Researcher: The target is a bacterial anti-sigma factor antagonist: MELYIETRTKNQAYIIDVQGEVDLYSSPTMREYILKTLRQQHPPLLIIELSRVNYMDSSGIATLVEGLQLANEYHIKFRLVGLSPIVLEVFQLARLERVFAIFKTEEEALKDD

The starting antibody Fv, numbered sequentially along each chain, is: VH: QVQLQESGPGLVKPSETLSLTCTVSGFSLDGDEYHWVRQAPGKGLEWLGVIAPFRYILYNTPFTSRLTISVDTSKNQFSLKLSSVTAADTAVYYCARESDEALQHWGQGTLVTVSS VL: EIVLTQSPDFQSVTPKEKVTITCRASQSVSNYLHWYQQKPDQSPKLLIKHASTLESGIPSRFSGSGSGTDFTLTINSLEAEDAATYYCQQDKQLPLTFGQGTKLEIK

Co-folded model of the target and the binder:
């Protein structure tokens, strides 16, 4: 299963669009995009758009946690958008809802608080 | 019945690494979340980090560069290492188990003093 | 980070009186607010979870209420053994944060 990733900007936020399956083989690619954005672009907000991700395992979750930890160190807001019902269930079983700021839509994730 | 017990040196020199181990009895470590919390003498409680074995590890932001939490499931233990300590790291260190979105089980705590 | 502010910091109380301790969160924590008791030289002990659920083995004179940002711990008819420091704690978001504590002493 191929992982497809695009980056874009909106309202000073960086948005990483992820499509496909995030597993042991593909998660290094997502990791590279996340860490590069945090280290090089240093945006005030990074959004990981996951609405087209239909599978994620523990390697994908670990990658997202690593990204969150680095974002917190840099004082960058880190937000997740569009978790599918299947992926959301995995997050809930792992008690990750309190770890991440999770939104249904990109518009909601872009709102300033 | 779940019981937690902290162990490790009570005295650590400045700039060295504080190392503690929490031994858990009554349950396997899998499936639960295990925390380190500290309390400086006469002060309040400060959360250090959490390990959910095989799922995630997260540290409180001020400690990200100095703190390592790890697990040894064969010994039913999880551990804390805090590098480059100063007198500000003198505290009672607690391990705690989270089983229902609360810190239900606590160890009795161990005082670690950072002094030359 | 969610800041929890308790009130009062200290209270000297007479046995059998009703005691109320408040906890205010800097943003909503829904019902993800828990209360702990810590006696001198002891570890914290869970009293109340999810704002109002009494932990097994805790006397019924303890109760909790509130949601969102304003929470209350109540001790109906204080006993001498209740002299301790009380902490609120939220786990709506990481990092977990604690209130500064409320120390109760017996008059």
């Amino acid at each position: 299963m191929e992982l497809y990733i695009e980056t874009r900007t909106k309202n000073q936020a960086y948005i990483i669009d992820v499509q496909g399956e995030v597993d042991l083989y593909s998660s290094p690619t997502m990791r590279e995009y996340i860490l590069k954005t945090l280290r090089q672009q240093h945006p005030p907000l990074l959004i990981i758009e996951l609405s087209r991700v239909n599978y994620m395992d523990s390697s994908g979750i670990a990658t997202l946690v690593e990204g969150l930890q680095l974002a917190n160190e840099y004082h960058i807001k880190f937000r997740l958008v569009g978790l599918s019902p299947i992926v959301l269930e995995v997050f809930q079983l792992a008690r990750l809802e309190r770890v991440f700021a999770i939104f249904k839509t990109e518009e909601e994730a872009l709102k300033d608080d | 019945q779940v019981q937690l017990q902290e162990s490790g040196p009570g005295l650590v020199k400045p700039s060295e690494t504080l190392s503690l181990t929490c031994t858990v009895s009554g349950f396997s470590l899998d499936g639960d979340e295990y925390h380190w919390v500290r309390q400086a003498p006469g002060k309040g409680l400060e959360w250090l980090g959490v390990i959910a074995p095989f799922r995630y590890i997260l540290y409180n932001t001020p400690f990200t560069s100095r703190l390592t939490i790890s697990v040894d499931t064969s010994k039913n233990q999880f551990s804390l290492k805090l590098s480059s300590v100063t007198a500000a790291d003198t505290a009672v260190y607690y391990c705690a188990r989270e089983s229902d979105e609360a810190l239900q089980h606590w160890g009795q705590g161990t005082l670690v003093t950072v002094s030359s | 980070e969610i800041v929890l502010t308790q009130s009062p910091d200290f209270q000297s109380v007479t046995p059998k009186e009703k005691v109320t301790i408040t906890c205010r969160a800097s943003q909503s924590v829904s019902n993800y607010l828990h209360w702990y008791q810590q006696k001198p030289d002891q570890s914290p002990k869970l009293l109340i979870k999810h704002a109002s659920t009494l932990e097994s083995g805790i006397p019924s004179r303890f109760s909790g209420s509130g949601s969102g940002t304003d929470f209350t711990l109540t001790i109906n008819s204080l006993e001498a053994e209740d002299a301790a420091t009380y902490y609120c704690q939220q786990d709506k978001q990481l990092p977990l944060t604690f209130g500064q504590g409320t120390k109760l002493e017996i008059k």

Modeller: All structures and binding effects here are computed predictions rather than laboratory measurements.

Researcher: What does VH Y59M + VL D91S do?

Modeller: Predicted binding is essentially unchanged. In CDR-H2, Met59 rests against target Gln69, which tyrosine only grazes. In CDR-L3, Ser91 gives up the aspartate's salt bridge to target Arg98. The effects may cancel or both be small. The starting design remains the reference.

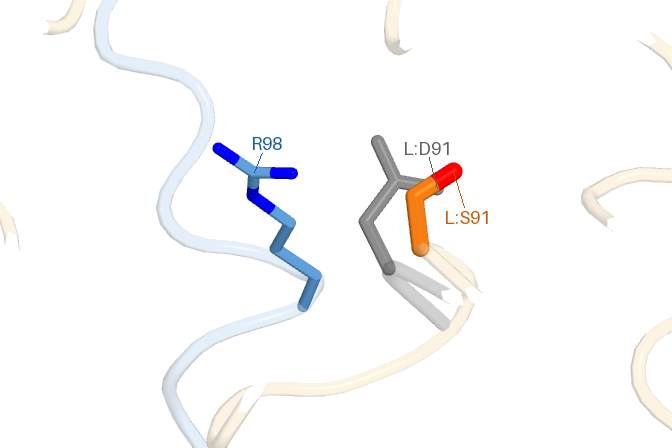
VL D91S beside target Arg98, with the old side chain gray, the new one orange and the target blue. Throughout, dashed lines are the polar contacts of just the one model drawn; the discussion ignores those that don't recur across predictions.

Researcher: And VH F54Y, in CDR-H2?

Modeller: It is predicted to be neutral and is not kept. Phenylalanine has no steady contact here, and tyrosine, with its added hydroxyl, only brushes target Ser58.

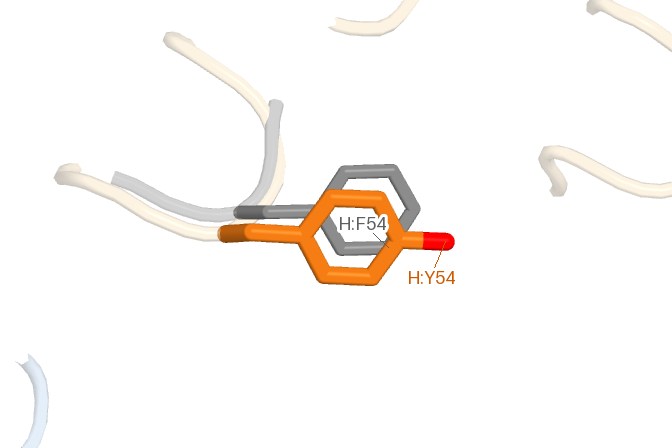
VH F54Y, with no target residue near enough to draw.

Researcher: What about its neighbour, VH P53R?

Modeller: There is no clear predicted change, so the reference stays. Proline makes no lasting contact, and arginine just reaches target Leu93. VH Phe54 settles against target Ala94 and VL Asp91 gains a backbone hydrogen bond to target Arg95, but VH Arg55 loses its bond to the Ala94 backbone.

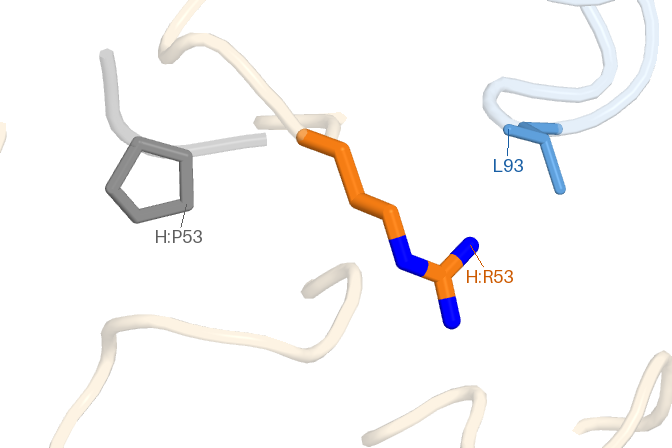
VH P53R near target Leu93, with the old binder laid onto the new pose.

Researcher: How does VH R55I fare?

Modeller: Predicted binding holds level, and the variant is set aside. Isoleucine still lies against target Ala94, but its nonpolar side chain cannot make arginine's hydrogen bond to that backbone. VH Tyr56 takes over the bond, which may compensate.

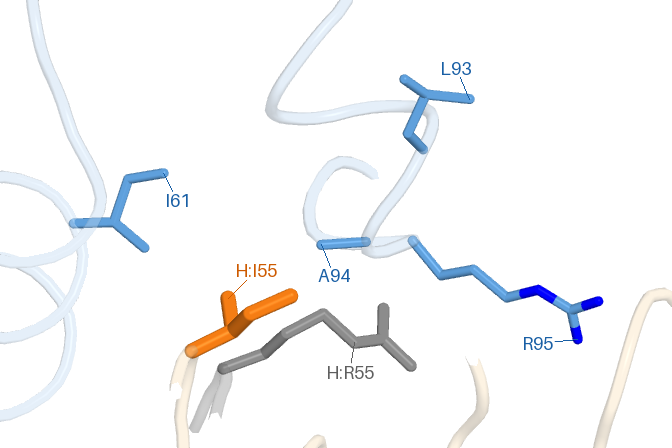
VH R55I with target Ile61, Leu93, Ala94 and Arg95.

Researcher: What happens with VH P53R+Y56F?

Modeller: It gives a predicted gain and becomes the reference. Unlike proline, VH Arg53 hydrogen-bonds to the backbone of target Leu93 and lies along Ala94 and Arg95. Without its hydroxyl, the VH 56 ring trades target Val65 for Ile61 and Ala62 while keeping Leu96, a nonpolar helical surface suited to phenylalanine. VH Phe54 meets target Ala94 and VH Thr61 meets target Asn72, while VH Arg55 loses its hydrogen bond. Since P53R alone is neutral, Y56F probably matters, either by itself or together with the arginine.

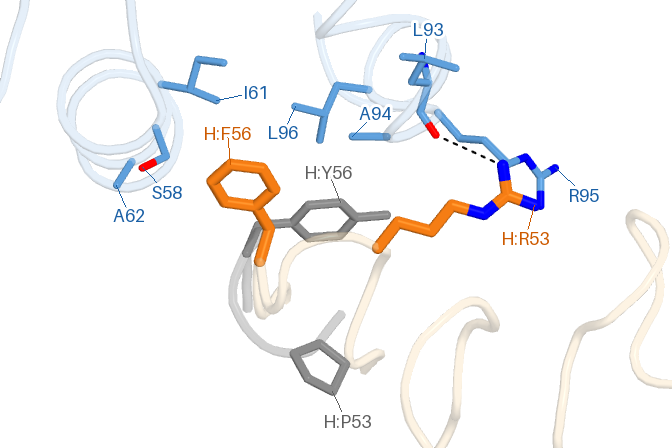
VH P53R+Y56F among target Ile61, Ala62, Leu93, Ala94, Arg95 and Leu96.

Researcher: And VH F56S?

Modeller: That brings a large predicted loss, so phenylalanine stays. The ring's contacts with target Ile61, Ala62 and Leu96 disappear, and the binder adopts a different pose, with serine against target Val99 and hydrogen-bonded to its backbone. A small polar residue apparently cannot replace the ring as an anchor.

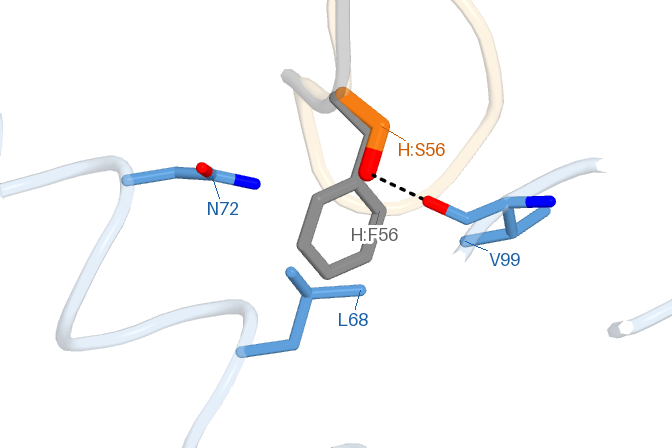
VH F56S with target Leu68, Asn72 and Val99, the old binder overlaid on the new pose.

Researcher: What does VH A52V do?

Modeller: The prediction hardly moves, and alanine is retained. The larger valine reaches target Ala94, but VH Phe54 loses that contact, and VH Glu33 loses its salt bridges to target Arg95 and Arg98. These changes may offset the new packing.

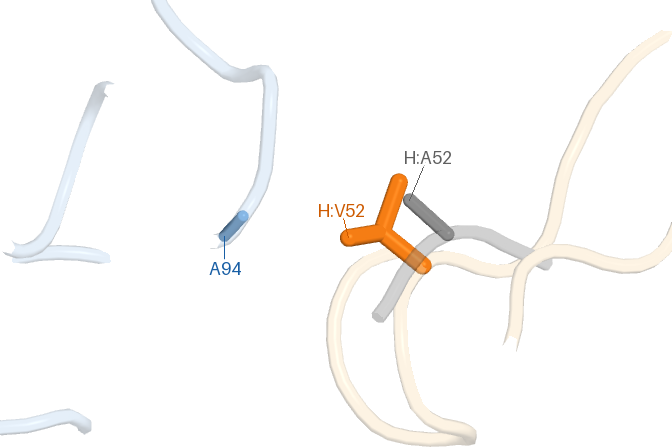
VH A52V beside target Ala94.

Researcher: How about VL Q93Y, in CDR-L3?

Modeller: It makes no clear predicted difference and is dropped. Tyrosine, like glutamine, only skims target Arg98. A salt bridge appears between VH Glu101 and target Arg95 without evident benefit.

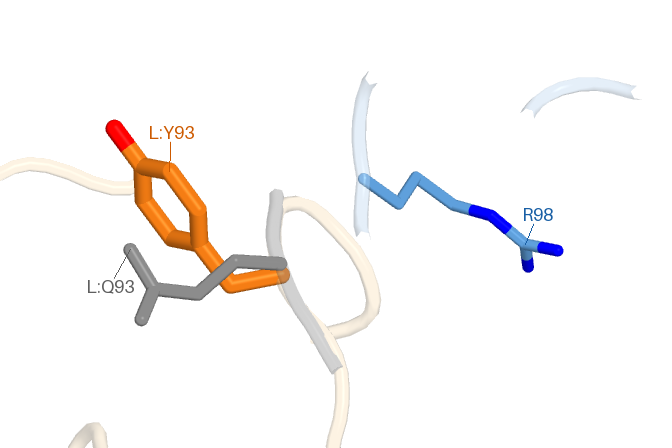
VL Q93Y beside target Arg98.

Researcher: And VL Q93E?

Modeller: This too is neutral in the prediction, so glutamine stays. A negative charge might suit target Arg98, but glutamate remains as marginal a contact as glutamine and forms no salt bridge.

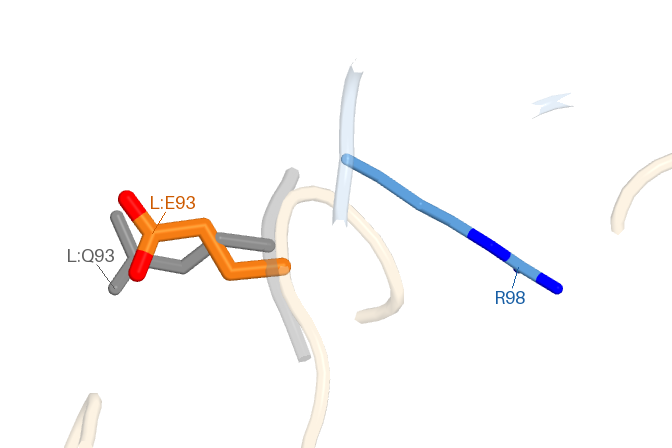
VL Q93E beside target Arg98.

Researcher: What comes of VH R55G?

Modeller: A predicted gain makes this variant the reference. Neither arginine nor glycine steadily touches the target in this background, so contacts do not explain it. Glycine may let CDR-H2 bend more comfortably, but that is an inference.

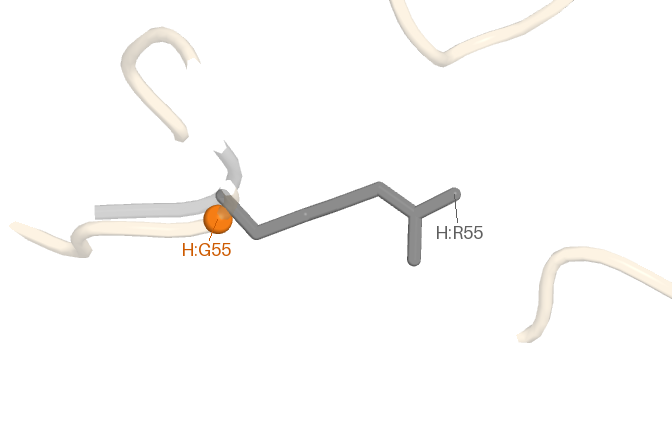
VH R55G, with no target residue close enough to show.

Researcher: What about VL D91G?

Modeller: The result is a predicted gain, and it is carried forward. Aspartate, by now paired with target Arg95, gives way to a glycine that only grazes target Arg98. Losing a salt bridge does not explain a gain. Serine here is neutral alongside VH Y59M in the starting design, so glycine's small size or flexibility may matter more than removal of the charge.

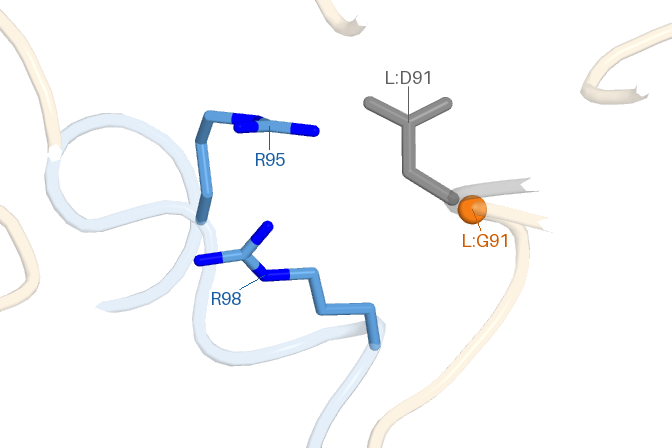
VL D91G with target Arg95 and Arg98.

Researcher: How does VH R53E+L58V compare?

Modeller: The predicted loss is large, and the reference stands. VH Glu53 lacks arginine's hydrogen bond to target Leu93 and only brushes Ala94, Arg95 and Leu96. Its carboxylate cannot donate to a backbone carbonyl. The shorter VH Val58 loses leucine's hold on target Val65 and Val99, barely reaching Arg98. The pose shifts, with VH Phe54 and Phe56 moving onto target Val65. Either substitution, or both, could be responsible.

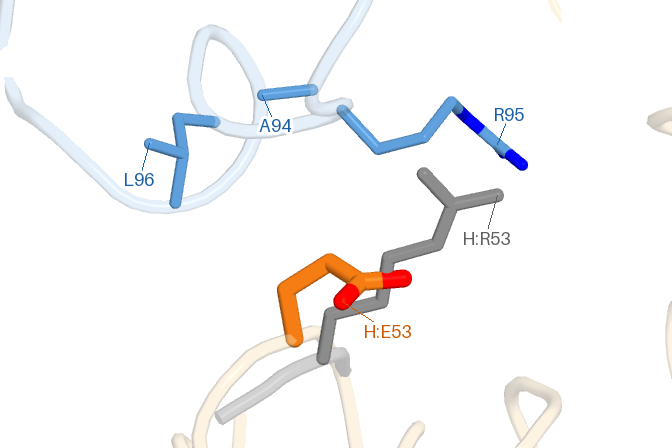
VH R53E near target Ala94, Arg95 and Leu96, the old binder overlaid on the new pose.

Researcher: What does VH F54Y do in this reference?

Modeller: Predicted binding stays about the same, so it is not adopted. Both rings lie against target Leu93 and Ala94, and the hydroxyl adds no evident interaction.

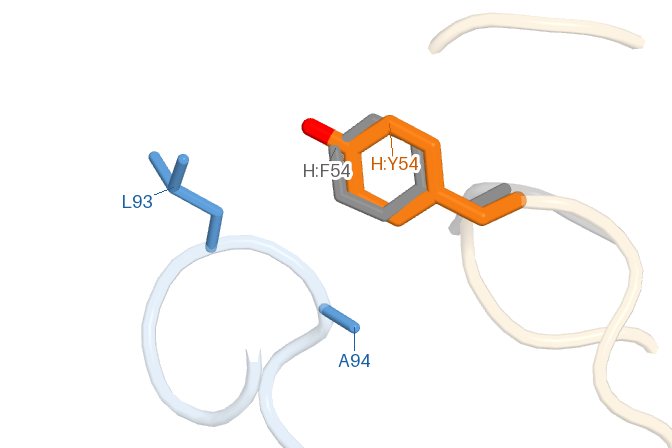
VH F54Y beside target Leu93 and Ala94.

Researcher: And VL Q93E in this background?

Modeller: Neither gain nor loss is predicted, and glutamine remains. It now rests against target Arg98, whereas glutamate makes only glancing contact despite its complementary charge.

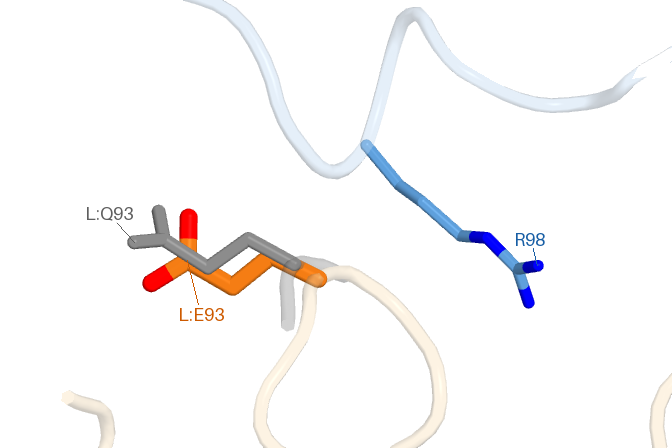
VL Q93E next to target Arg98.

Researcher: What about VH F54Y + VL E55H?

Modeller: The pair leaves predicted binding level and is not kept. VH Tyr54 preserves the ring's contacts with target Leu93 and Ala94. At VL 55, in CDR-L2, neither glutamate nor histidine steadily engages the target.

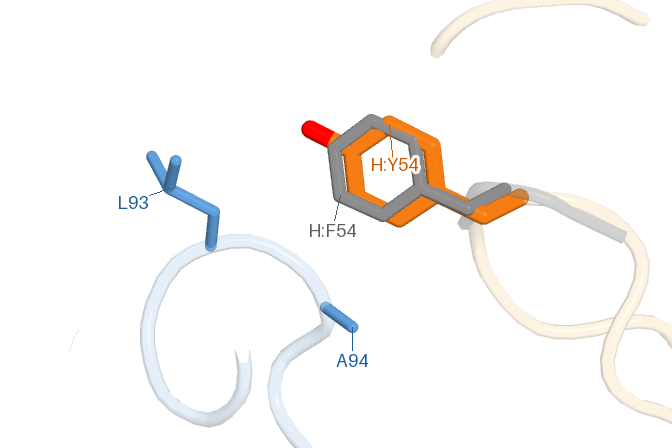
VH F54Y with target Leu93 and Ala94.

Researcher: Which design is best overall?

Modeller: The one carrying VH P53R+R55G+Y56F + VL D91G. It shows a large predicted gain over the start, with moderate confidence in the modelled interface. Its sequence is: VH: QVQLQESGPGLVKPSETLSLTCTVSGFSLDGDEYHWVRQAPGKGLEWLGVIARFGFILYNTPFTSRLTISVDTSKNQFSLKLSSVTAADTAVYYCARESDEALQHWGQGTLVTVSS VL: EIVLTQSPDFQSVTPKEKVTITCRASQSVSNYLHWYQQKPDQSPKLLIKHASTLESGIPSRFSGSGSGTDFTLTINSLEAEDAATYYCQQGKQLPLTFGQGTKLEIK

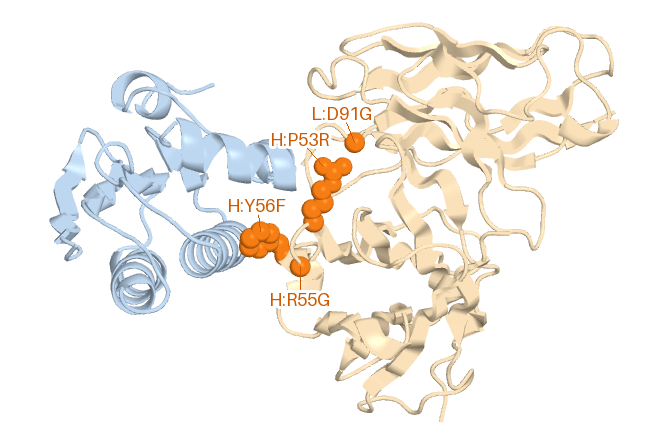
The whole final complex, with the target pale blue, the binder pale orange and side chains that differ from the start as orange spheres.

Researcher: What does this target want from a binder?

Modeller: The predictions favor nonpolar CDR-H2 side chains against its helices. The clearest case is VH Phe56, on target Ser58, Ile61, Ala62 and Leu96. Beside it, VH Leu58 covers target Val65 and Val99, and either phenylalanine or tyrosine at VH 54 covers target Leu93 and Ala94. VH 53 appears to suit a long hydrogen-bond donor such as arginine, though its benefit is not isolated.

Target Arg95 and Arg98 pair with VH Glu33 and Glu98, while VL Leu94 makes a backbone hydrogen bond with target Arg98 and lies against Val99. No variant substitutes these binder residues, so their importance is inferred from the structure.

The predictions also favor glycine at VH 55 and VL 91, despite little or no direct contact. They argue against a small polar residue at VH 56, and against combining an acid at VH 53 with a shorter side chain at VH 58. An extra acid at VL 93 brings no predicted gain merely by sitting near a target arginine.